Student: The target is a type II toxin-antitoxin system PemK/MazF family toxin.

Target sequence: MKKGDIVIVPFPFTDLSSQKRRPACVLLNTKIDVVLAFISTKLYYEPAFSIRLNPSDENGLKRESIIRIDKIVTLDSELVIGKLGEISSNEILELNNKMISCYRLKNYNP

Starting nanobody: QVQLVESGGGLVQVGGSLRLSCVVSGSISNFISMGWYRQAPGKRREMVADISSDGTTYYAGSVKGRFTISRDNAKKTSYLQMNNVKPEDTGVYYCRLIPRLGYWGQGTQVTVSS

Predicted starting complex, target first:
């Protein structure tokens, strides 16, 4: 798993009792854990916190969706059910730019 | 002890169809979802499709629109209908129960030939 992968995970989060699935975008893989931004089909949300995704064979999504960069969770990597696909290079760039802005990130130069 | 038996694999021509079956046997108290995974030579095992106990389905983008997963809860069986197969669909297909741990079958070989 790598940044930009679209995966399905159990929801609500429990390892064996969950029957529901939710798509999410991988932000970071530490090998033990994975940090995810949830994906939603509720498209009307603050654009500064959203990356629009159109369904494609490359991303595996069923419907037009958004990545919610304000809805982040860390899960045990073993809870990831599988990979649906991945976002494009342009979508990675948009994700990066919006995360930098949304979380007020900047380089420190002493 | 739980056992999974995949069947229905074989040789299929490009553009053809094949139906895989997975029968679950043994004692299992929490049968909540079933998945199909595949492994091509020299590659990692990847998800193909997942079906939850309520019938909700998910597909890898590479098979969306071509493959259909279904389940028969009374028979403890999952099916994978593979249509319009491509050479890249060649591999060993594994059924999995989705508790977190590795209840895998032995797999069934699918070979797509031109």
């Amino acid at each position: 798993m790598k940044k930009g992968d679209i995966v399905i995970v159990p929801f609500p989060f429990t390892d064996l009792s969950s029957q529901k699935r939710r798509p999410a975008c991988v932000l970071l893989n530490t090998k033990i854990d994975v940090v995810l931004a949830f994906i939603s089909t509720k498209l009307y949300y603050e654009p500064a916190f959203s990356i629009r995704l159109n369904p494609s064979d490359e991303n595996g999504l069923k419907r037009e969706s958004i990545i919610r960069i304000d809805k982040i969770v860390t899960l045990d990597s073993e809870l990831v059910i599988g990979k649906l696909g991945e976002i494009s290079s342009n979508e990675i760039l948009e994700l990066n730019n919006k995360m930098i802005s949304c979380y007020r990130l900047k380089n420190y130069n002493p | 002890q739980v056992q999974l038996v995949e069947s229905g694999g074989g040789l299929v021509q490009v553009g053809g169809s094949l139906r895989l079956s997975c029968v679950v046997s043994g004692s299992i108290s929490n049968f909540i979802s079933m998945g199909w995974y595949r492994q091509a030579p020299g590659k990692r095992r990847e998800m193909v499709a997942d079906i939850s106990s309520d019938g909700t389905t998910y597909y890898a983008g590479s098979v969306k629109g071509r493959f259909t997963i279904s389940r028969d809860n009374a028979k403890k069986t999952s099916y994978l209908q593979m249509n319009n197969v491509k050479p890249e669909d060649t591999g060993v297909y594994y059924c999995r129960l989705i508790p977190r741990l590795g209840y895998w079958g032995q797999g069934t070989q699918v070979t797509v030939s031109s």

All structures and binding effects discussed here are computed predictions, not measurements.

The first step mutates the binder with S52E and P99A. Ser52 hydrogen-bonds to the backbone of target Gln19, and Pro99 rests against target Leu16. What happens?

Tutor: Predicted affinity is lower. The variant cannot be placed reliably on the target, so there are no contacts to explain why. The starting design remains the template, the best so far, on which each step builds.

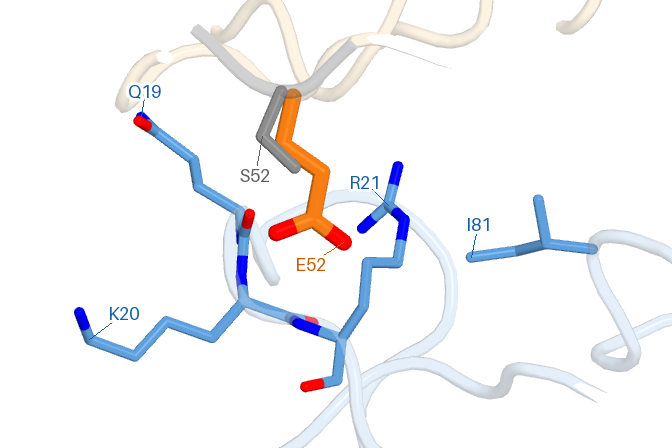
S52E overlaid on the template's pose, with the old side chain gray, the new one orange, and target Gln19, Lys20, Arg21 and Ile81 blue. Throughout, dashed lines are the polar contacts of just the one model drawn; the text counts only contacts that most of the models share.

Student: What about D54R with R96K? Asp54 grazes target Gln19, and Arg96 grazes target Ile81.

Tutor: The predicted effect is negative. Again no dependable pose emerges, and such faint original contacts don't explain the loss.

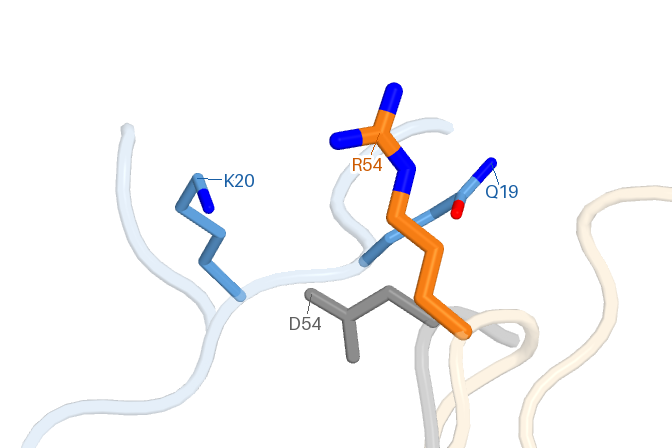
D54R overlaid on the template's pose, near target Gln19 and Lys20.

Student: Next are Y59P and R100K. Tyr59 lightly touches target Gly60 and Leu84, while Arg100 brushes target Leu16.

Tutor: Predicted binding is reduced, and the pose is uncertain. Proline may distort the backbone in CDR2, but its effect can't be separated from the lysine's. The template stays.

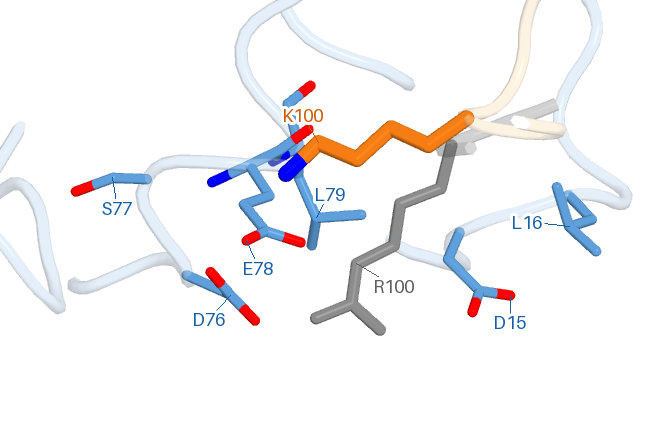
R100K overlaid on the template's pose, near target Asp15, Leu16, Asp76 and Glu78.

Student: And Y59E with P99I? These replace that same tyrosine and the proline lying against target Leu16.

Tutor: Predicted affinity increases greatly, and this becomes the template. Glu59 forms a salt bridge with target Lys62, and binder Lys64 settles against target Gly60. Ile99 only skims target Gln19, so the new pairing of opposite charges is the likelier cause.

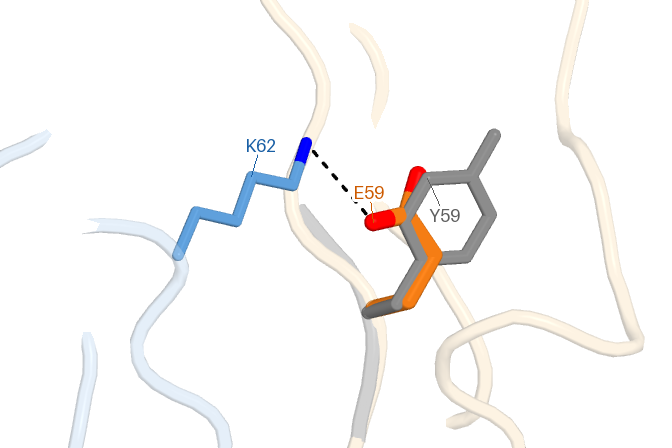
Y59E beside target Lys62.

Student: This step combines S52E and I99A. Ser52 bonds to the backbone of target Gln19, the residue Ile99 skims.

Tutor: Predicted affinity decreases, so neither is kept. Glu52 lies against target Arg21 without a salt bridge, Ala99 has no lasting contact, and binder Asp50 loses contact with target Ile8. An unpaired charge at the interface may be costly.

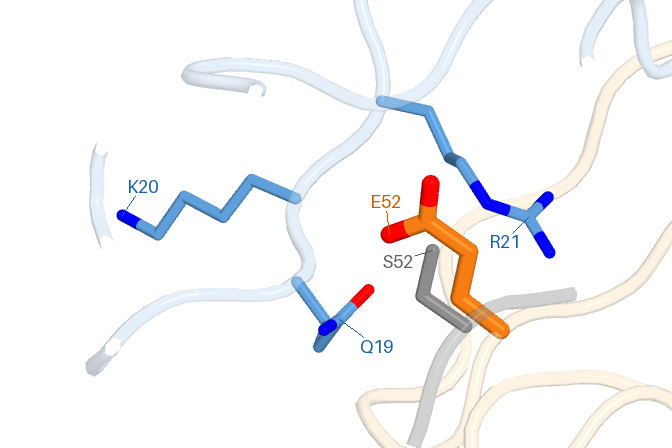
S52E with target Gln19, Lys20 and Arg21.

Student: Suppose S52E comes with F31N instead. Ser52 still has its backbone partner, and Phe31 in CDR1 just reaches target Gln19.

Tutor: Predicted binding is improved, and both mutations join the template. Glu52 now nestles against target Lys20 and Arg21, forming a salt bridge to the lysine and a hydrogen bond to the arginine's backbone. Binder Asp54 also pairs with that lysine, and binder Tyr58 bonds to that backbone while losing contact with target Leu84. Asn31 still makes little contact, so Glu52's value seems to depend on the surrounding loops.

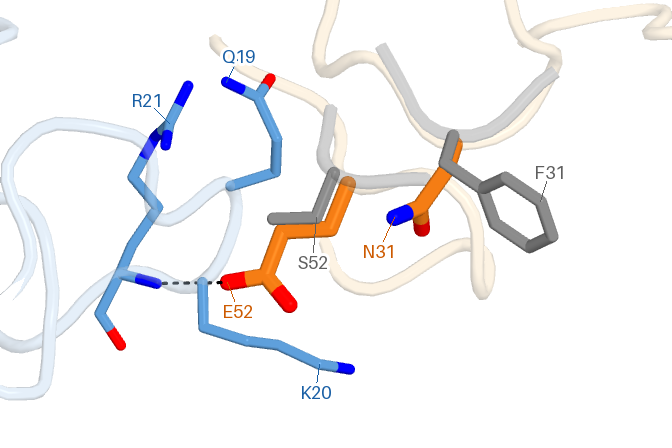
S52E and F31N with target Gln19, Lys20 and Arg21.

Student: How do S33N and E59Y fare? Ser33 hydrogen-bonds to target Gln19 and Arg21, and Glu59 pairs with target Lys62.

Tutor: The predicted effect is strongly negative, and the template stands. Asn33 keeps a bond to the backbone of target Gln19, but Tyr59 merely brushes target Leu84. Binder Ile32, Tyr58 and Lys64 lose contacts too. The missing salt bridge is the leading suspect.

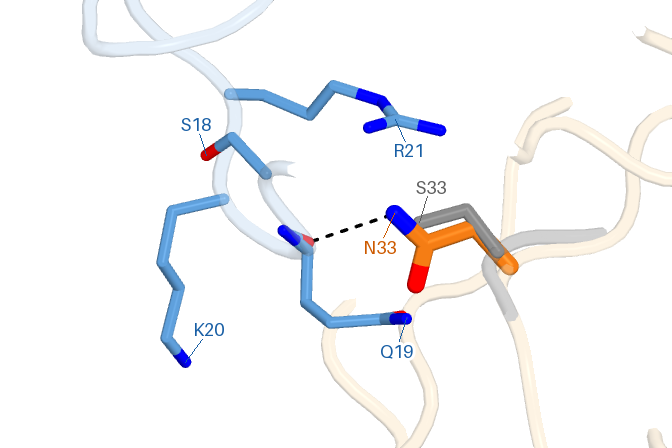
S33N with target Ser18, Gln19, Lys20 and Arg21.

Student: Then come D54Q and I99A. Asp54 has its salt bridge to target Lys20, and Ile99 faintly touches target Gln19.

Tutor: Predicted affinity is higher, so both carry forward. Gln54 has no stable contact in this model, and Ala99 grazes target Leu16. Binder Ser33 gains a hydrogen bond to target Gln19, yet several contacts disappear, including the salt bridges to target Lys20. The contacts don't readily explain the gain, but those bridges appear dispensable.

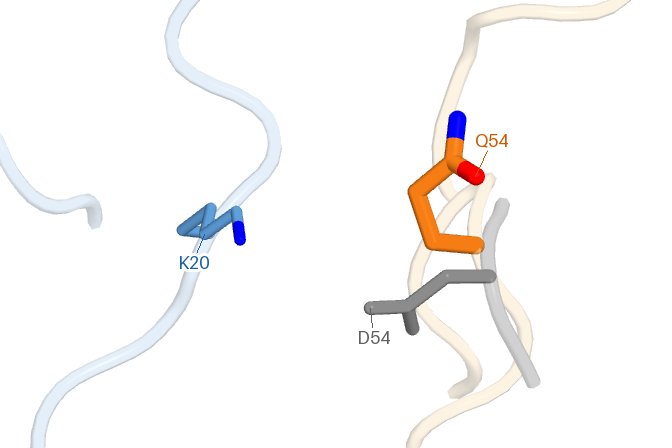
D54Q beside target Lys20.

Student: What of E52Y with E59Y? Glu52 lies along target Lys20 and Arg21, bonding to the latter's backbone, and Glu59 pairs with target Lys62.

Tutor: Predicted binding is sharply reduced, with no trustworthy pose, and both are dropped. Removing the charge at 59 probably hurts, and a ring at 52 may be too bulky.

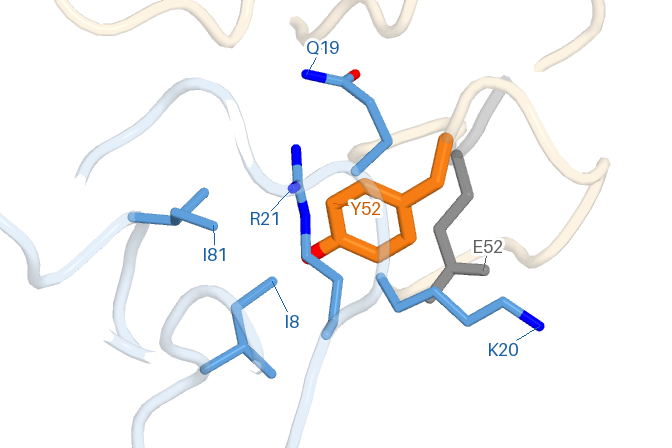
E52Y overlaid on the template's pose, near target Ile8, Gln19, Lys20, Arg21 and Ile81.

Student: The next step is I32L and E59R. Ile32 has marginal contact with target Gln19, and Glu59 holds its salt bridge.

Tutor: Predicted affinity is lower than the template's. Leu32 sits more snugly against target Gln19, but Arg59 only brushes target Gly60 and Leu84. A positive side chain cannot pair with target Lys62, which likely outweighs the added packing.

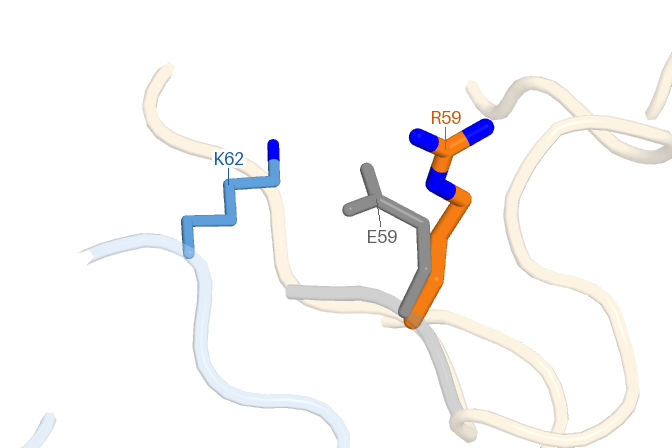
E59R beside target Lys62.

Student: And S33N with L101D? Ser33 hydrogen-bonds to target Gln19 and Arg21, while Leu101 in CDR3 has no consistent target contact.

Tutor: The predicted effect is positive, giving a new template. Asn33 bonds to the backbones of target Ser18 and Gln19 and packs against Gln19 and Arg21. Binder Tyr58 regains target Leu84, and binder Arg100's backbone bonds to target Ser17. The longer amide may reach more of this target loop, although Asp101, still without a contact, could help indirectly.

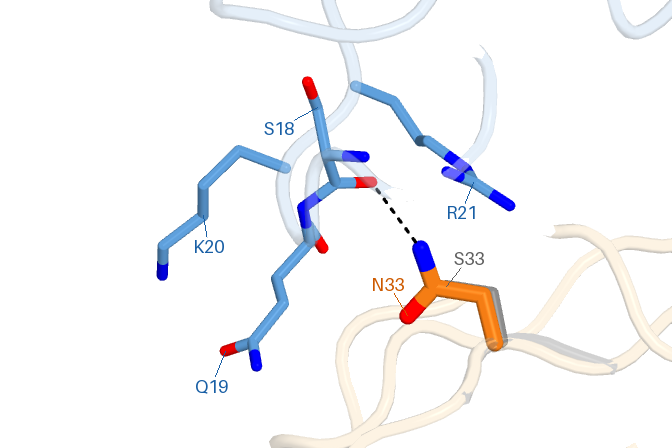
S33N alongside target Ser18, Gln19, Lys20 and Arg21.

Student: Now T57F and R100N. Thr57 hydrogen-bonds to target Lys62 through both backbone and side chain. Arg100 forms a salt bridge with target Asp15, besides its bond to Ser17.

Tutor: Predicted affinity decreases, and neither is adopted. Phe57 keeps the backbone bond and leans on target Lys62, but binder Glu59 loses its salt bridge, and binder Lys64 and Ile98 lose packing. Asn100 hydrogen-bonds to target Asp15, Leu16 and Ser17. Those bonds probably cannot make up for the lost charge pairs.

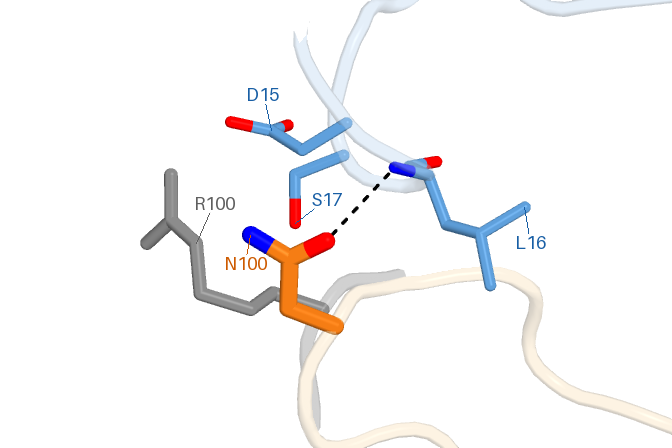
R100N with target Asp15, Leu16 and Ser17.

Student: What do Y58I and R100S do? Tyr58 rests on target Ile8, Arg21 and Leu84, and Arg100 engages target Asp15 and Ser17.

Tutor: Predicted affinity is far lower, so the template holds. No reliable pose is found. Plausibly isoleucine cannot cover the surface the ring does, and serine lacks arginine's reach and charge.

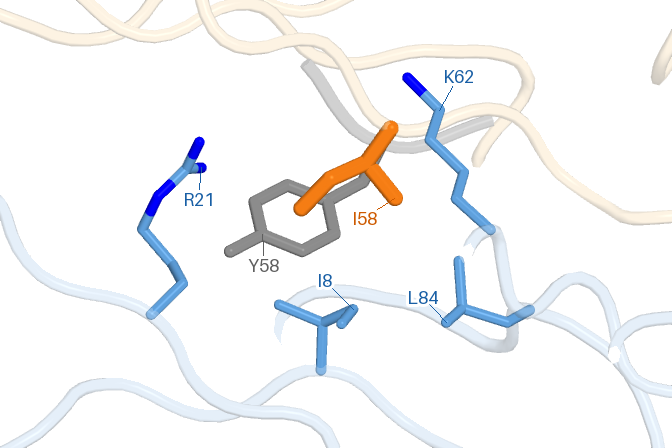
Y58I overlaid on the template's pose, near target Ile8, Arg21, Lys62 and Leu84.

Student: How about N33S and I98G? Asn33 bonds to the backbones of target Ser18 and Gln19, and Ile98 packs against target Leu16 and Ile81.

Tutor: Predicted binding is greatly reduced, and both are discarded. Ser33 still bonds to those backbones, and Gly98's backbone bonds to target Arg21, but the hydrophobic packing is gone. Binder Arg100 shifts from target Asp15 and Ser17 to Asp76 and Glu78, suggesting that Ile98 helps anchor CDR3.

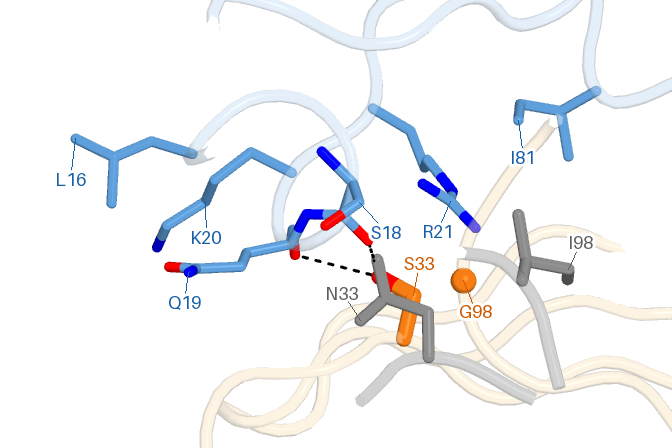
N33S and I98G with target Leu16, Ser18, Gln19, Arg21 and Ile81.

Student: Another step pairs D50L with S53R. Asp50 touches target Ile8 and forms a salt bridge with target Arg21, while Ser53 grazes target Gln19.

Tutor: There is a large decrease in predicted affinity, so the template is retained. Leu50 packs against target Ile81, and Arg53 stays peripheral. Binder Asn33 loses contacts with target Ser18 and Gln19, as does binder Met47 with target Ile8. Depriving target Arg21 of its acidic partner is the probable cost.

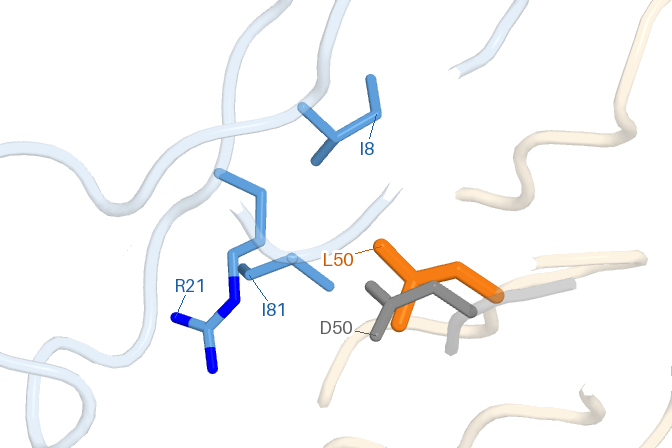
D50L with target Ile8, Arg21 and Ile81.

Student: And N33S with T57Y? Asn33 holds the target backbone at Ser18 and Gln19, and Thr57 hydrogen-bonds to target Lys62.

Tutor: The predicted effect is strongly negative. Ser33 bonds to target Gln19 and Arg21 but not Ser18, and binder Lys64 and Arg100 lose packing. Tyr57 leans on target Lys62, and binder Glu59's salt bridge vanishes, as it does with Phe57. A ring here seems to disturb that pairing, though N33S may share the blame.

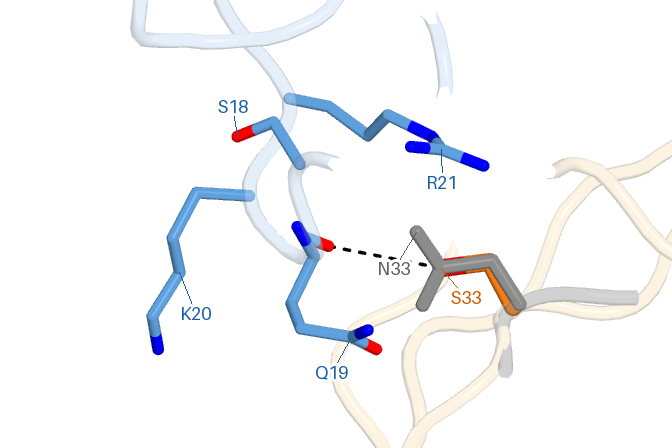
N33S with target Ser18, Gln19, Lys20 and Arg21.

Student: Which design comes out best?

Tutor: The template carrying F31N, S33N, S52E, D54Q, Y59E, P99A and L101D. Its predicted affinity is far higher than the starting design's, and its interface is modelled with confidence.

Final sequence: QVQLVESGGGLVQVGGSLRLSCVVSGSISNNINMGWYRQAPGKRREMVADIESQGTTYEAGSVKGRFTISRDNAKKTSYLQMNNVKPEDTGVYYCRLIARDGYWGQGTQVTVSS

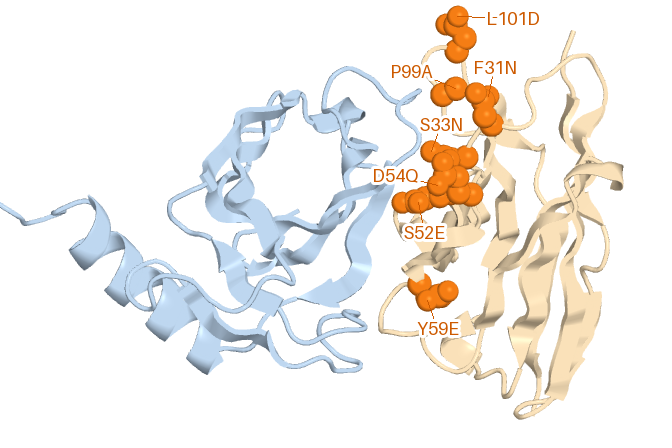
The final complex, with the target pale blue, the binder pale orange and side chains that differ from the start as orange spheres.

Student: So what does this target want from a binder?

Tutor: The mutations come in pairs, so individual roles are inferred. The predictions favor complementary charges: binder Glu59 for target Lys62, binder Asp50 for target Arg21, and binder Arg100 for target Asp15. They favor polar side chains, such as binder Asn33 and Glu52, that hydrogen-bond to the target backbone between Ser18 and Arg21, though both depend on the accompanying mutations.

They also favor covering the target's hydrophobic Ile8, Leu16, Ile81 and Leu84 with an aromatic ring at binder position 58 and a branched aliphatic side chain at 98. The binder's framework adds Met47 packing and hydrogen bonds from Tyr37 and Gly61 to the target backbone.

The predictions argue against aromatic rings in place of the small, polar Thr57, against removing the acids at 50 and 59, and against shrinking the side chains at 58, 98 and 100.